# Minibinder mutations against a DUF4194 domain-containing protein

The target is a DUF4194 domain-containing protein from Gammaproteobacteria.

Target sequence: MFKQVAEALLSGHFICPTAYPDAYDYLSQPANADKIDAFLKPLDRTLLSLDGEVYYAAYTVVDDSNRGPIREAFAEVRSQLRPVVEWMDMVMTALGQDMPIRARDEIRMTQLLNAIEHEPSLSEQLNRLTQLTLFKTSKTAISEQLSWVLQKLEQSGYLVKPNPQGSLYLATGKIDYLHRIIAFLNDAEALELDKHAANAEDVEQQELFL

Starting binder: MLSKEEKKELFEMLSKLLEKAIEKDDEDAMLKIFQLYRKVLSPDRFTDEEIKELKEKIRELKREL

Predicted structure:
């Protein structure tokens, strides 16, 4: 288990109960977390957590050897903020939900599809999502567009399918991390993430300004 | 060791420094601020010495920006 946990952390993954349940259980034991943190220290990293619910590693110093990976991680999260926020807004509207999507939340494709097909404003919102770079597709059928968006979120680590053959997705701890990054970046970059993606092609250019 | 109020103050300081780094197009500062913020997000216990080091790094960035 140690090796699997160390490799996931060094790869920049977020360890949580939904995405990496066995690794999460390992790290929930303080002695194991201490062993992992001790391993990370000579690699200029430290083990961190969001209230014991999500584990990740961060570099303790920025130098020539790690500037590239740090830049890539920063660029990735910045490029994904608007697409993921706009997806969450659509889902909250479709489900009649006032609370933000959080780790462990269940996302059922069949429930979303039913809501979107019955409301033209939601189907238009989904179509606009597919114009964003993260979700870019030429698919025009609502079911194919929604399936594509959910698949891209899974590939990016925001969702996981507990059963690959099912229609259920679970939100991962990376969603909780994103909420914290939004709080940090929104004002500094004037992203206005409470607005919809009116200029989908321009979102990447705004994020590249970072 | 790091109180809730101190954590909030550090988050606000780092957010303001990020604004300045973006205005100056200072990528190295932006990356340093990003890594400091990832650390401050954690409820990890800081010793008094670690708190001093964190605050000194932030002051250095403030002087550079």
């Amino acid at each position: 288990m140690f090796k699997q946990v160390a490799e996931a952390l060094l790869s920049g993954h977020f360890i949580c109960p939904t995405a990496y349940p066995d690794a999460y259980d390992y790290l929930s034991q303080p002695a194991n977390a201490d062993k992992i943190d001790a391993f990370l220290k000579p690699l200029d990293r430290t083990l961190l957590s969001l209230d014991g619910e999500v584990y990740y590693a961060a570099y303790t110093v920025v130098d020539d050897s790690n500037r590239g990976p740090i830049r890539e991680a920063f660029a990735e999260v910045r490029s994904q903020l608007r697409p993921v926020v706009e997806w969450m807004d659509m889902v909250m509207t479709a489900l009649g939900q006032d609370m933000p999507i959080r780790a462990r939340d269940e996302i059922r494709m069949t429930q979303l599809l039913n809501a979107i097909e019955h409301e033209p404003s939601l189907s238009e919102q989904l179509n606009r999502l597919t114009q964003l770079t993260l979700f870019k597709t030429s698919k025009t059928a609502i079911s194919e567009q929604l399936s594509w968006v959910l698949q891209k979120l899974e590939q990016s680590g925001y969702l996981v399918k507990p059963n690959p053959q099912g229609s259920l997705y679970l939100a991962t701890g990376k969603i909780d991390y994103l909420h914290r990054i939004i709080a940090f970046l929104n004002d500094a970059e004037a992203l206005e993430l409470d607005k919809h993606a009116a200029n989908a092609e321009d979102v990447e250019q705004q994020e590249l300004f970072l | 060791m790091l109180s809730k109020e101190e954590k909030k103050e550090l988050f606000e300081m780092l957010s303001k420094l990020l604004e300045k780094a973006i205005e100056k197009d200072d990528e190295d500062a932006m990356l340093k601020i990003f890594q400091l913020y990832r650390k401050v997000l954690s409820p990890d216990r800081f010793t008094d010495e670690e708190i001093k080091e964190l605050k000194e790094k932030i002051r250095e960035l403030k002087r550079e920006l």

All structures and outcomes here are computed predictions about the binding interface, not measurements.

## Helix 2 and the target's Tyr177, Arg180 and Arg71

The first mutant carries R38Q. In the starting binder, which is the initial reference, Arg38 on helix 2 lies against the target's Tyr56 and hydrogen-bonds to Tyr56, Tyr177 and the backbone of Ala57. The mutant is expected to be a much stronger binder and becomes the reference. Gln38 keeps only the bond to Tyr177, while the binder's Phe11 gains contact with target Ala183 and Phe184, and its Lys39 with target Thr60. A shorter, neutral side chain may let the rest of the binder settle better.

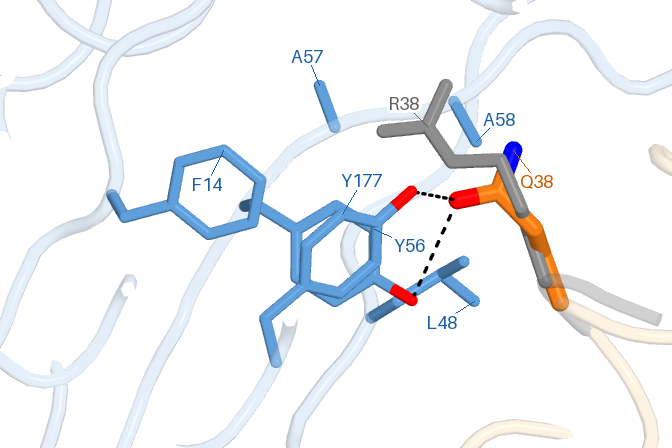
R38Q near target Tyr56, Ala57 and Tyr177, with the old side chain in gray, the new one in orange and target residues in blue. Only one of the repeated predictions is pictured each time, with dashes for its possible hydrogen bonds; the description keeps to bonds found in a majority of the models.

The next mutant combines I33A, Y37F, Q38R and L41M. In the reference, Ile33 touches target Phe184, Tyr37 bonds to the target's Arg180 backbone, Gln38 bonds to target Tyr177, and Leu41 meets target Leu50 and Arg180. A much weaker binder is expected. Ala33 hardly reaches Phe184, Phe37 loses its hold on Arg180, and Met41 leaves Leu50. Restoring Arg38 undoes the previous gain and could be explanation enough, so the cost of the other mutations is unknown.

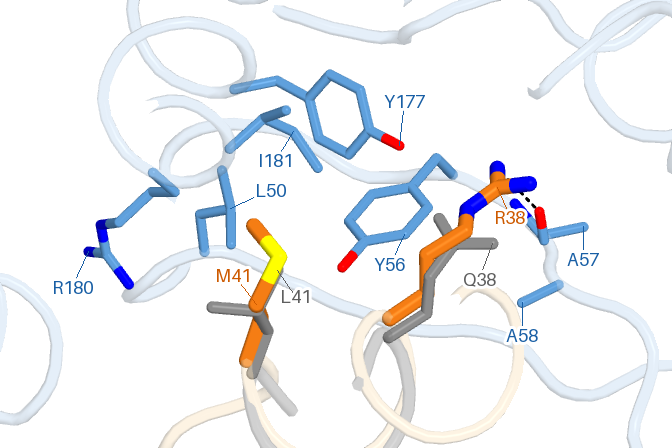
Q38R and L41M with target Leu50, Tyr56, Tyr177 and Arg180.

E27Q removes the charge from a helix 2 glutamate that rests against the target's Arg71 and forms a salt bridge with it. This mutant is expected to be a much weaker binder. It cannot be placed reliably on the target, so its contacts are uncertain. Since glutamine is close to glutamate in size, the lost charge pairing is the likely cause.

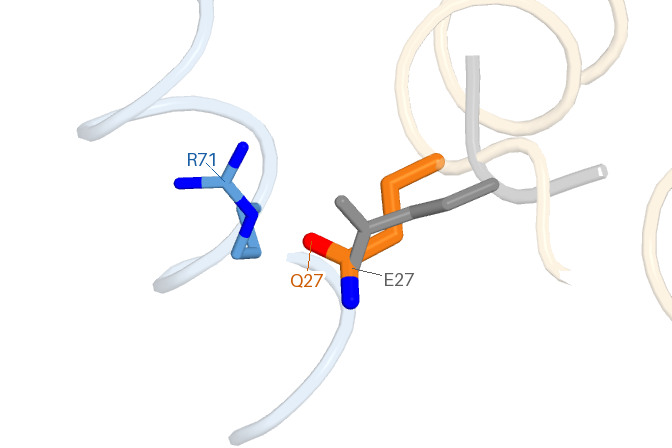
E27Q beside target Arg71, with the mutant overlaid on the reference pose.

## The helix bearing target Phe184

L18Y enlarges a helix 1 leucine that sits against the target's Phe184, Leu185 and Ala188. The prediction is a stronger binder, and the mutation joins R38Q in the reference. Tyr18 keeps those neighbors, extends to target Phe74 and Glu189, and hydrogen-bonds to Glu189. Tyrosine probably suits this site because its ring covers a hydrophobic patch while its hydroxyl meets an acid at the edge.

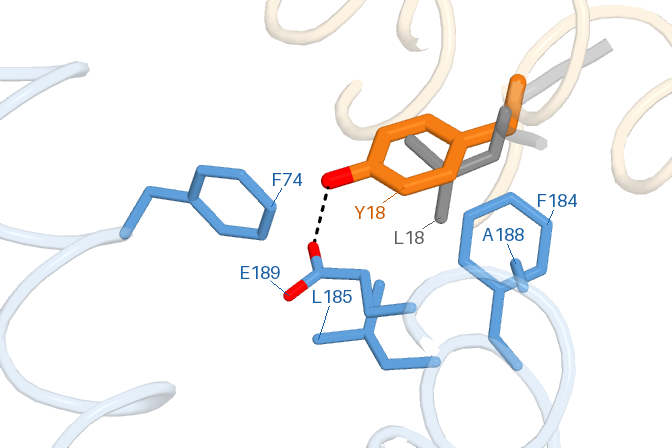
L18Y among target Phe74, Phe184, Leu185, Ala188 and Glu189.

One turn away, L14F replaces another binder leucine that touches target Phe184. The result is expected to be a much weaker binder than the reference. Phe14 still meets Phe184, but the binder's Ile33 loses that contact, and its Tyr37 no longer lies against target Arg180. The rigid ring may crowd a cluster that already fits closely around Phe184.

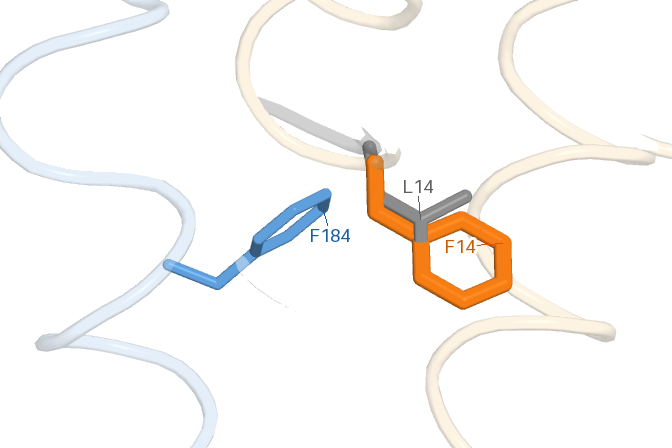
L14F next to target Phe184.

## Contacts along the target's strands

Q38M puts a nonpolar side chain in place of Gln38, which now touches target Ala58 and hydrogen-bonds to target Tyr177. The mutant is expected to be a weaker binder, so glutamine stays. Met38 contacts the target's Tyr56, Ala58 and Tyr177 and bonds to Tyr56 through its backbone, but the bond to Tyr177 is gone. Arginine makes that bond and also fares worse than glutamine, which suggests that the site prefers a side chain that is polar, compact and neutral.

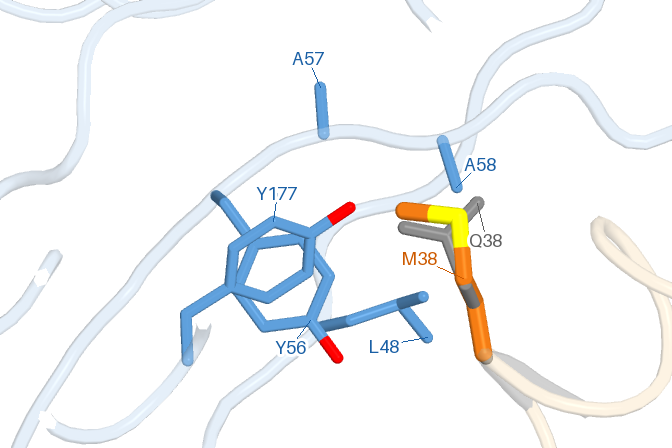
Q38M with target Tyr56, Ala58 and Tyr177.

Another mutant brings together S15K and E19R on helix 1, K39Q on helix 2 and R45M in the following loop. Beforehand, Ser15 only grazes target Phe184, Glu19 touches target Ala188, and Lys39 touches target Thr60. Arg45 lies along the target strand from Leu47 to Ser49 and bonds to the Leu47 backbone. The combination is expected to be a stronger binder, and all four mutations enter the reference.

Lys15 now rests on Phe184 and bonds to the target's Ala183 backbone, while Arg19 forms a salt bridge with target Asp187. Gln39 meets target Thr46 and bonds to the target's Tyr59 backbone, and Met45 covers the same strand as the arginine did. Positive charge near an acidic stretch and a nonpolar side chain on the strand's leucines are both plausible benefits, but no single mutation can be credited.

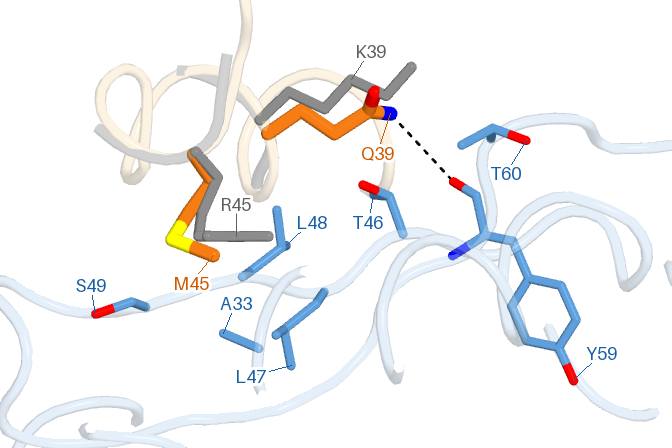
R45M and K39Q with target Thr46, Leu47, Leu48, Ser49, Tyr59 and Thr60.

D44E lengthens an acidic residue in the binder's loop that has no consistent partner on the target. Predicted binding is about the same, and the reference keeps Asp44. Glu44 comes near the like charge of target Asp51, apparently at little cost, perhaps because a flexible side chain can turn toward solvent.

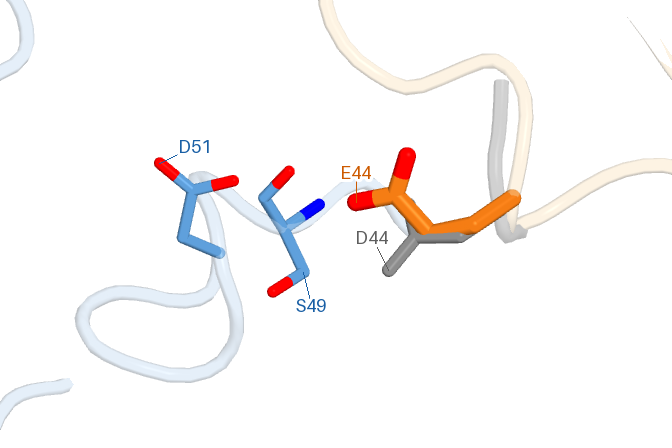
D44E near target Ser49 and Asp51.

In the same loop, S42D replaces a serine that touches target Leu48 and hydrogen-bonds to the backbone of target Ser49. Here a weaker binder is expected. Asp42 bonds to Ser49 and to the target's Asp51 backbone, but its carboxylate sits close to that of Asp51. Held against the strand, it may be unable to escape a repulsion that outweighs its hydrogen bonds.

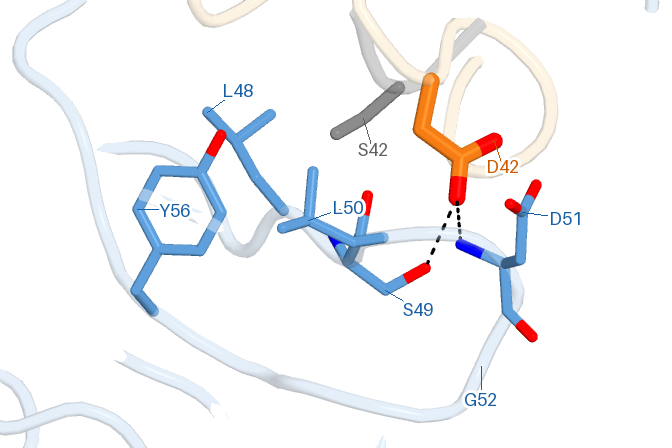
S42D beside target Leu48, Ser49, Leu50 and Asp51.

## The rim of the interface

K8S shortens a helix 1 lysine that makes no lasting contact with the target. The mutant is expected to bind about as well as the reference and is not carried forward. Ser8 finds no partner either, and a contact regained between binder Ile22 and target Glu189 makes no evident difference.

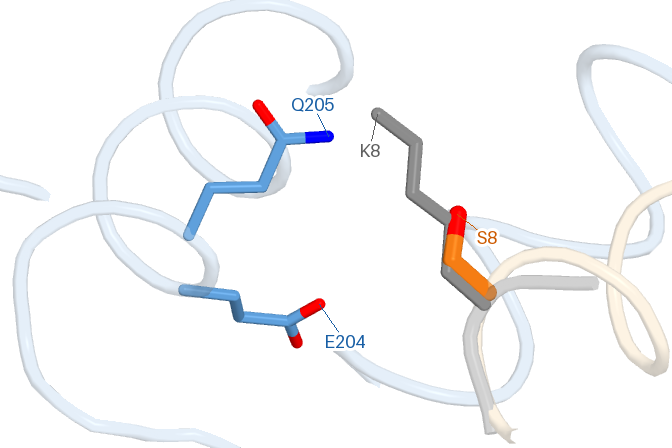
K8S with target Glu204 and Gln205.

D28T changes the helix 2 aspartate that forms a salt bridge with target Arg67. Neither a stronger nor a weaker binder is expected, and Asp28 stays. Thr28 hydrogen-bonds to the same arginine, which may compensate for the lost bridge. Charge thus seems less important here than at the binder's neighboring Glu27.

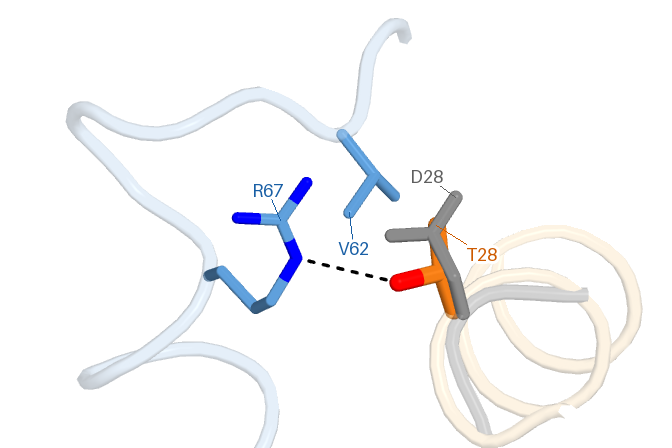
D28T near target Val62 and Arg67.

On helix 3, K57H replaces a lysine that hydrogen-bonds to the backbone of target Thr60. Expected binding is essentially unchanged, as is the reference. His57 has no stable contact with the target, suggesting that the lysine's bond contributes little, as is common for hydrogen bonds that compete with water.

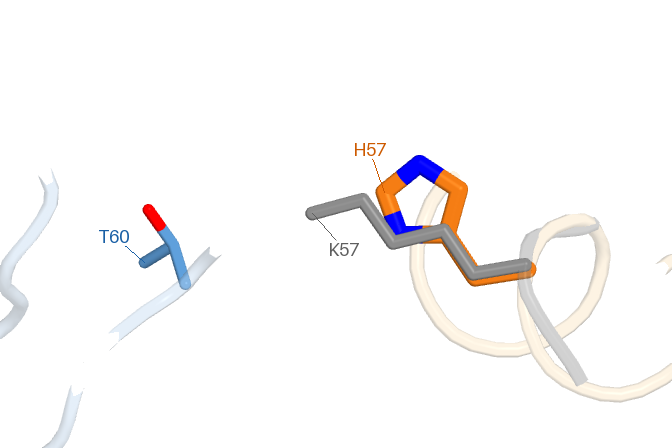
K57H beside target Thr60.

## Across the binding face, from target Phe184 to the strands

K15Y puts an aromatic ring where Lys15 touches target Phe184 and bonds to the target's Ala183 backbone. The mutant is expected to be a binder of similar strength, and Lys15 is retained. Tyr15 lies against target Asp187 and Ala188 instead, and the binder's Arg19 loses its salt bridge to Asp187. Either the new packing offsets the losses or those polar contacts matter little.

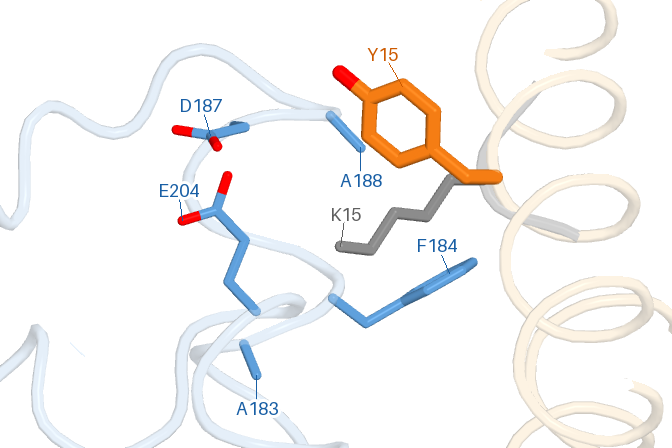
K15Y with target Ala183, Phe184, Asp187 and Ala188.

K15D, Q35D, L41A and M45K are tried together. In the reference, Lys15 engages target Ala183 and Phe184, Gln35 bonds to the target's Tyr59 backbone, Leu41 touches target Leu50 and Arg180, and Met45 covers target Leu47 to Ser49. This mutant is expected to be a much weaker binder. Asp15 and Lys45 scarcely reach the target, Asp35 loses the backbone bond, and Ala41 loses Leu50. The binder's Leu14, Arg19 and Tyr37 also give up contacts. The decline probably reflects thinner contact across the face, though the shares of the mutations cannot be separated.

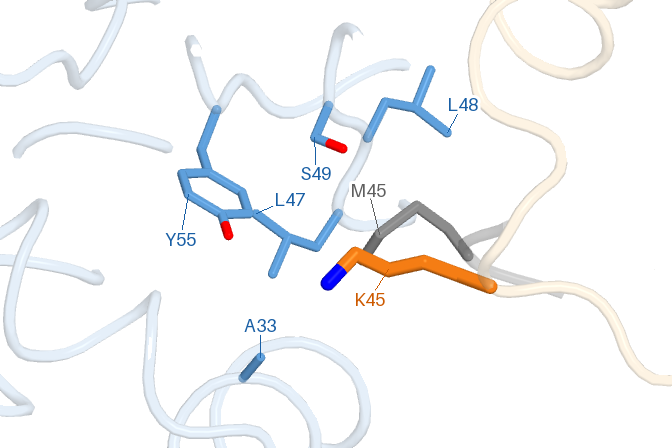
M45K by target Leu47, Leu48 and Ser49.

K4E reverses the charge of a lysine near the start of helix 1 that touches Leu210, the target's terminal residue. No real change in binding is expected, and the mutation is not kept. Glu4 makes no persistent contact, so the interaction with the target's tail appears dispensable.

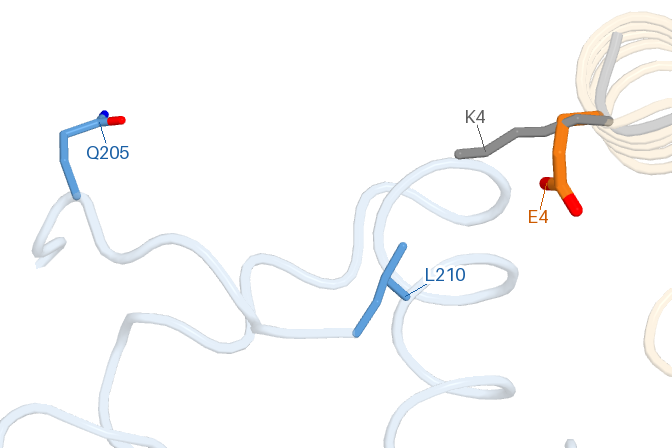
K4E with target Gln205 and Leu210.

A further mutant carries F11Y, L31P, Y37F and L41V. Phe11 currently touches target Phe209, and Leu31 sits against target Ile70, Arg71 and Phe74. Tyr37 bonds to the target's Arg180 backbone, and Leu41 meets target Leu50 and Arg180. A much weaker binder is predicted.

Tyr11 gains target Phe184 and a bond to target Asp187, but Phe37 lacks the hydroxyl for the backbone bond and Val41 makes only glancing contact. Pro31 keeps the leucine's neighbors, although proline tends to distort helices, and the binder's Glu27 and Gln38 lose packing against target Arg71 and Tyr177, respectively. A disturbed helix 2 is a reasonable inference, but none of these mutations is tested alone.

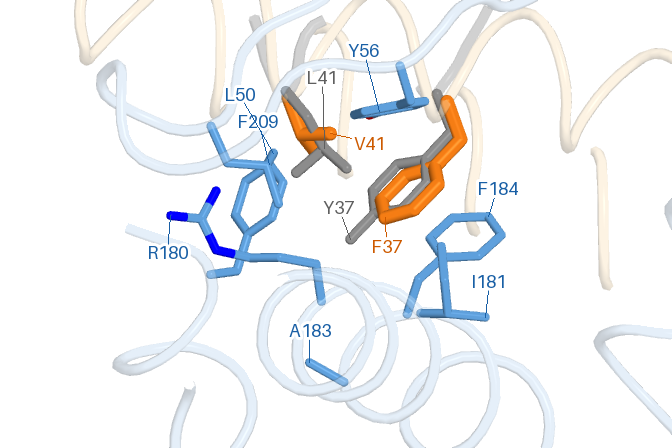
Y37F and L41V among target Leu50, Tyr56, Arg180, Ile181 and Phe184.

I33V trims a methyl group from the helix 2 isoleucine that touches target Phe184. The mutant is expected to match the reference in binding, and Ile33 remains. Val33 still reaches Phe184, which probably explains why the smaller branched side chain is tolerated.

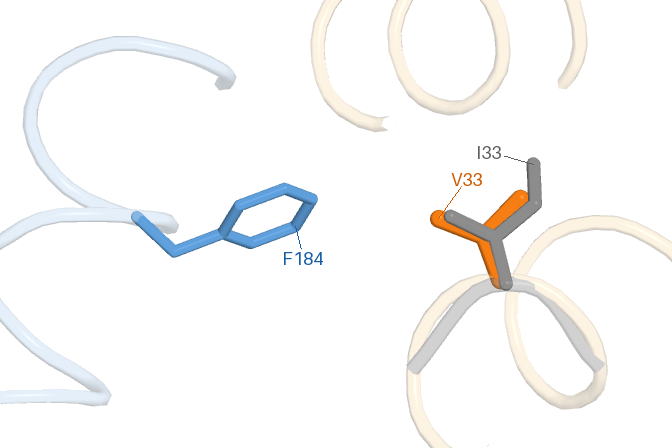
I33V next to target Phe184.

F11Y also appears in a mutant with K32W, S42L and M45D. In the reference, Phe11 touches target Phe209 and Lys32 touches target Val62, while Ser42 bonds to the target's Ser49 backbone and Met45 lies along the same strand. The combination is expected to be a much weaker binder. Tyr11 moves to target Ala183 and Phe184, and Trp32 covers target Val61 and Val62. Leu42 trades the backbone bond for contact with target Leu50 and Tyr56, and Asp45 disengages. The binder's Leu41 and Phe46 lose contacts too, so a loosened grip on the strand is a likely cause, though no one mutation is isolated.

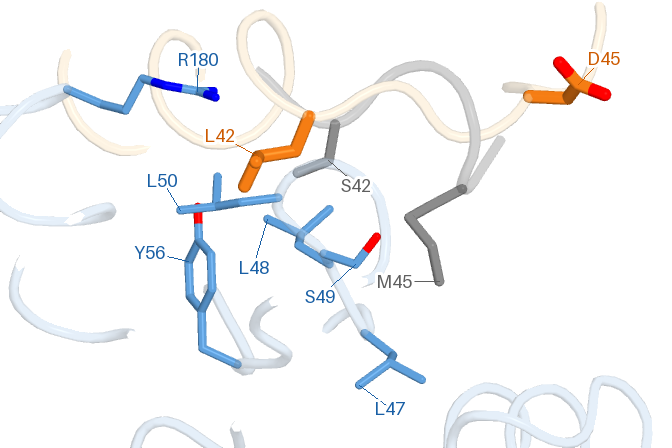
S42L and M45D with target Leu47, Leu48, Ser49, Leu50 and Tyr56.

## The whole interface

The best design carries S15K, L18Y, E19R, R38Q, K39Q and R45M, and is expected to be a much stronger binder than the starting one. Its interface is predicted with confidence.

Final binder: MLSKEEKKELFEMLKKLYRKAIEKDDEDAMLKIFQLYQQVLSPDMFTDEEIKELKEKIRELKREL

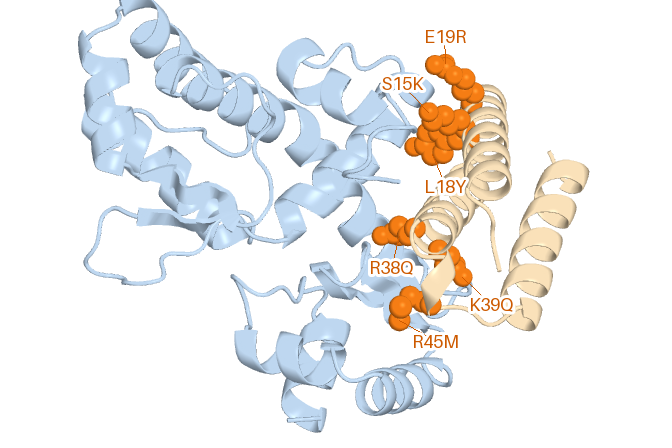
The final complex, with the target in pale blue, the binder in pale orange and side chains that differ from the start as orange spheres.

The predictions most clearly favor a compact, neutral hydrogen-bonding residue at binder position 38 facing target Tyr177, and an acid at position 27 facing target Arg71. Around target Phe184 they favor closely fitted hydrophobic side chains: tyrosine at 18, where it can also reach target Glu189, leucine at 14, and isoleucine or valine at 33. Along the target's Leu47 to Ser49 strand, they prefer a small, neutral hydrogen-bonding residue such as serine at 42.

Support for the binder's Arg19, Leu31, Gln35, Tyr37, Gln39, Leu41 and Met45 comes only from combined mutations and is less certain. Positions 4, 8, 15, 28, 44 and 57 each tolerate the single mutation tried. The predictions argue against arginine or methionine at 38, a neutralized Glu27, phenylalanine at 14, and an acid at 42 beside the target's Asp51.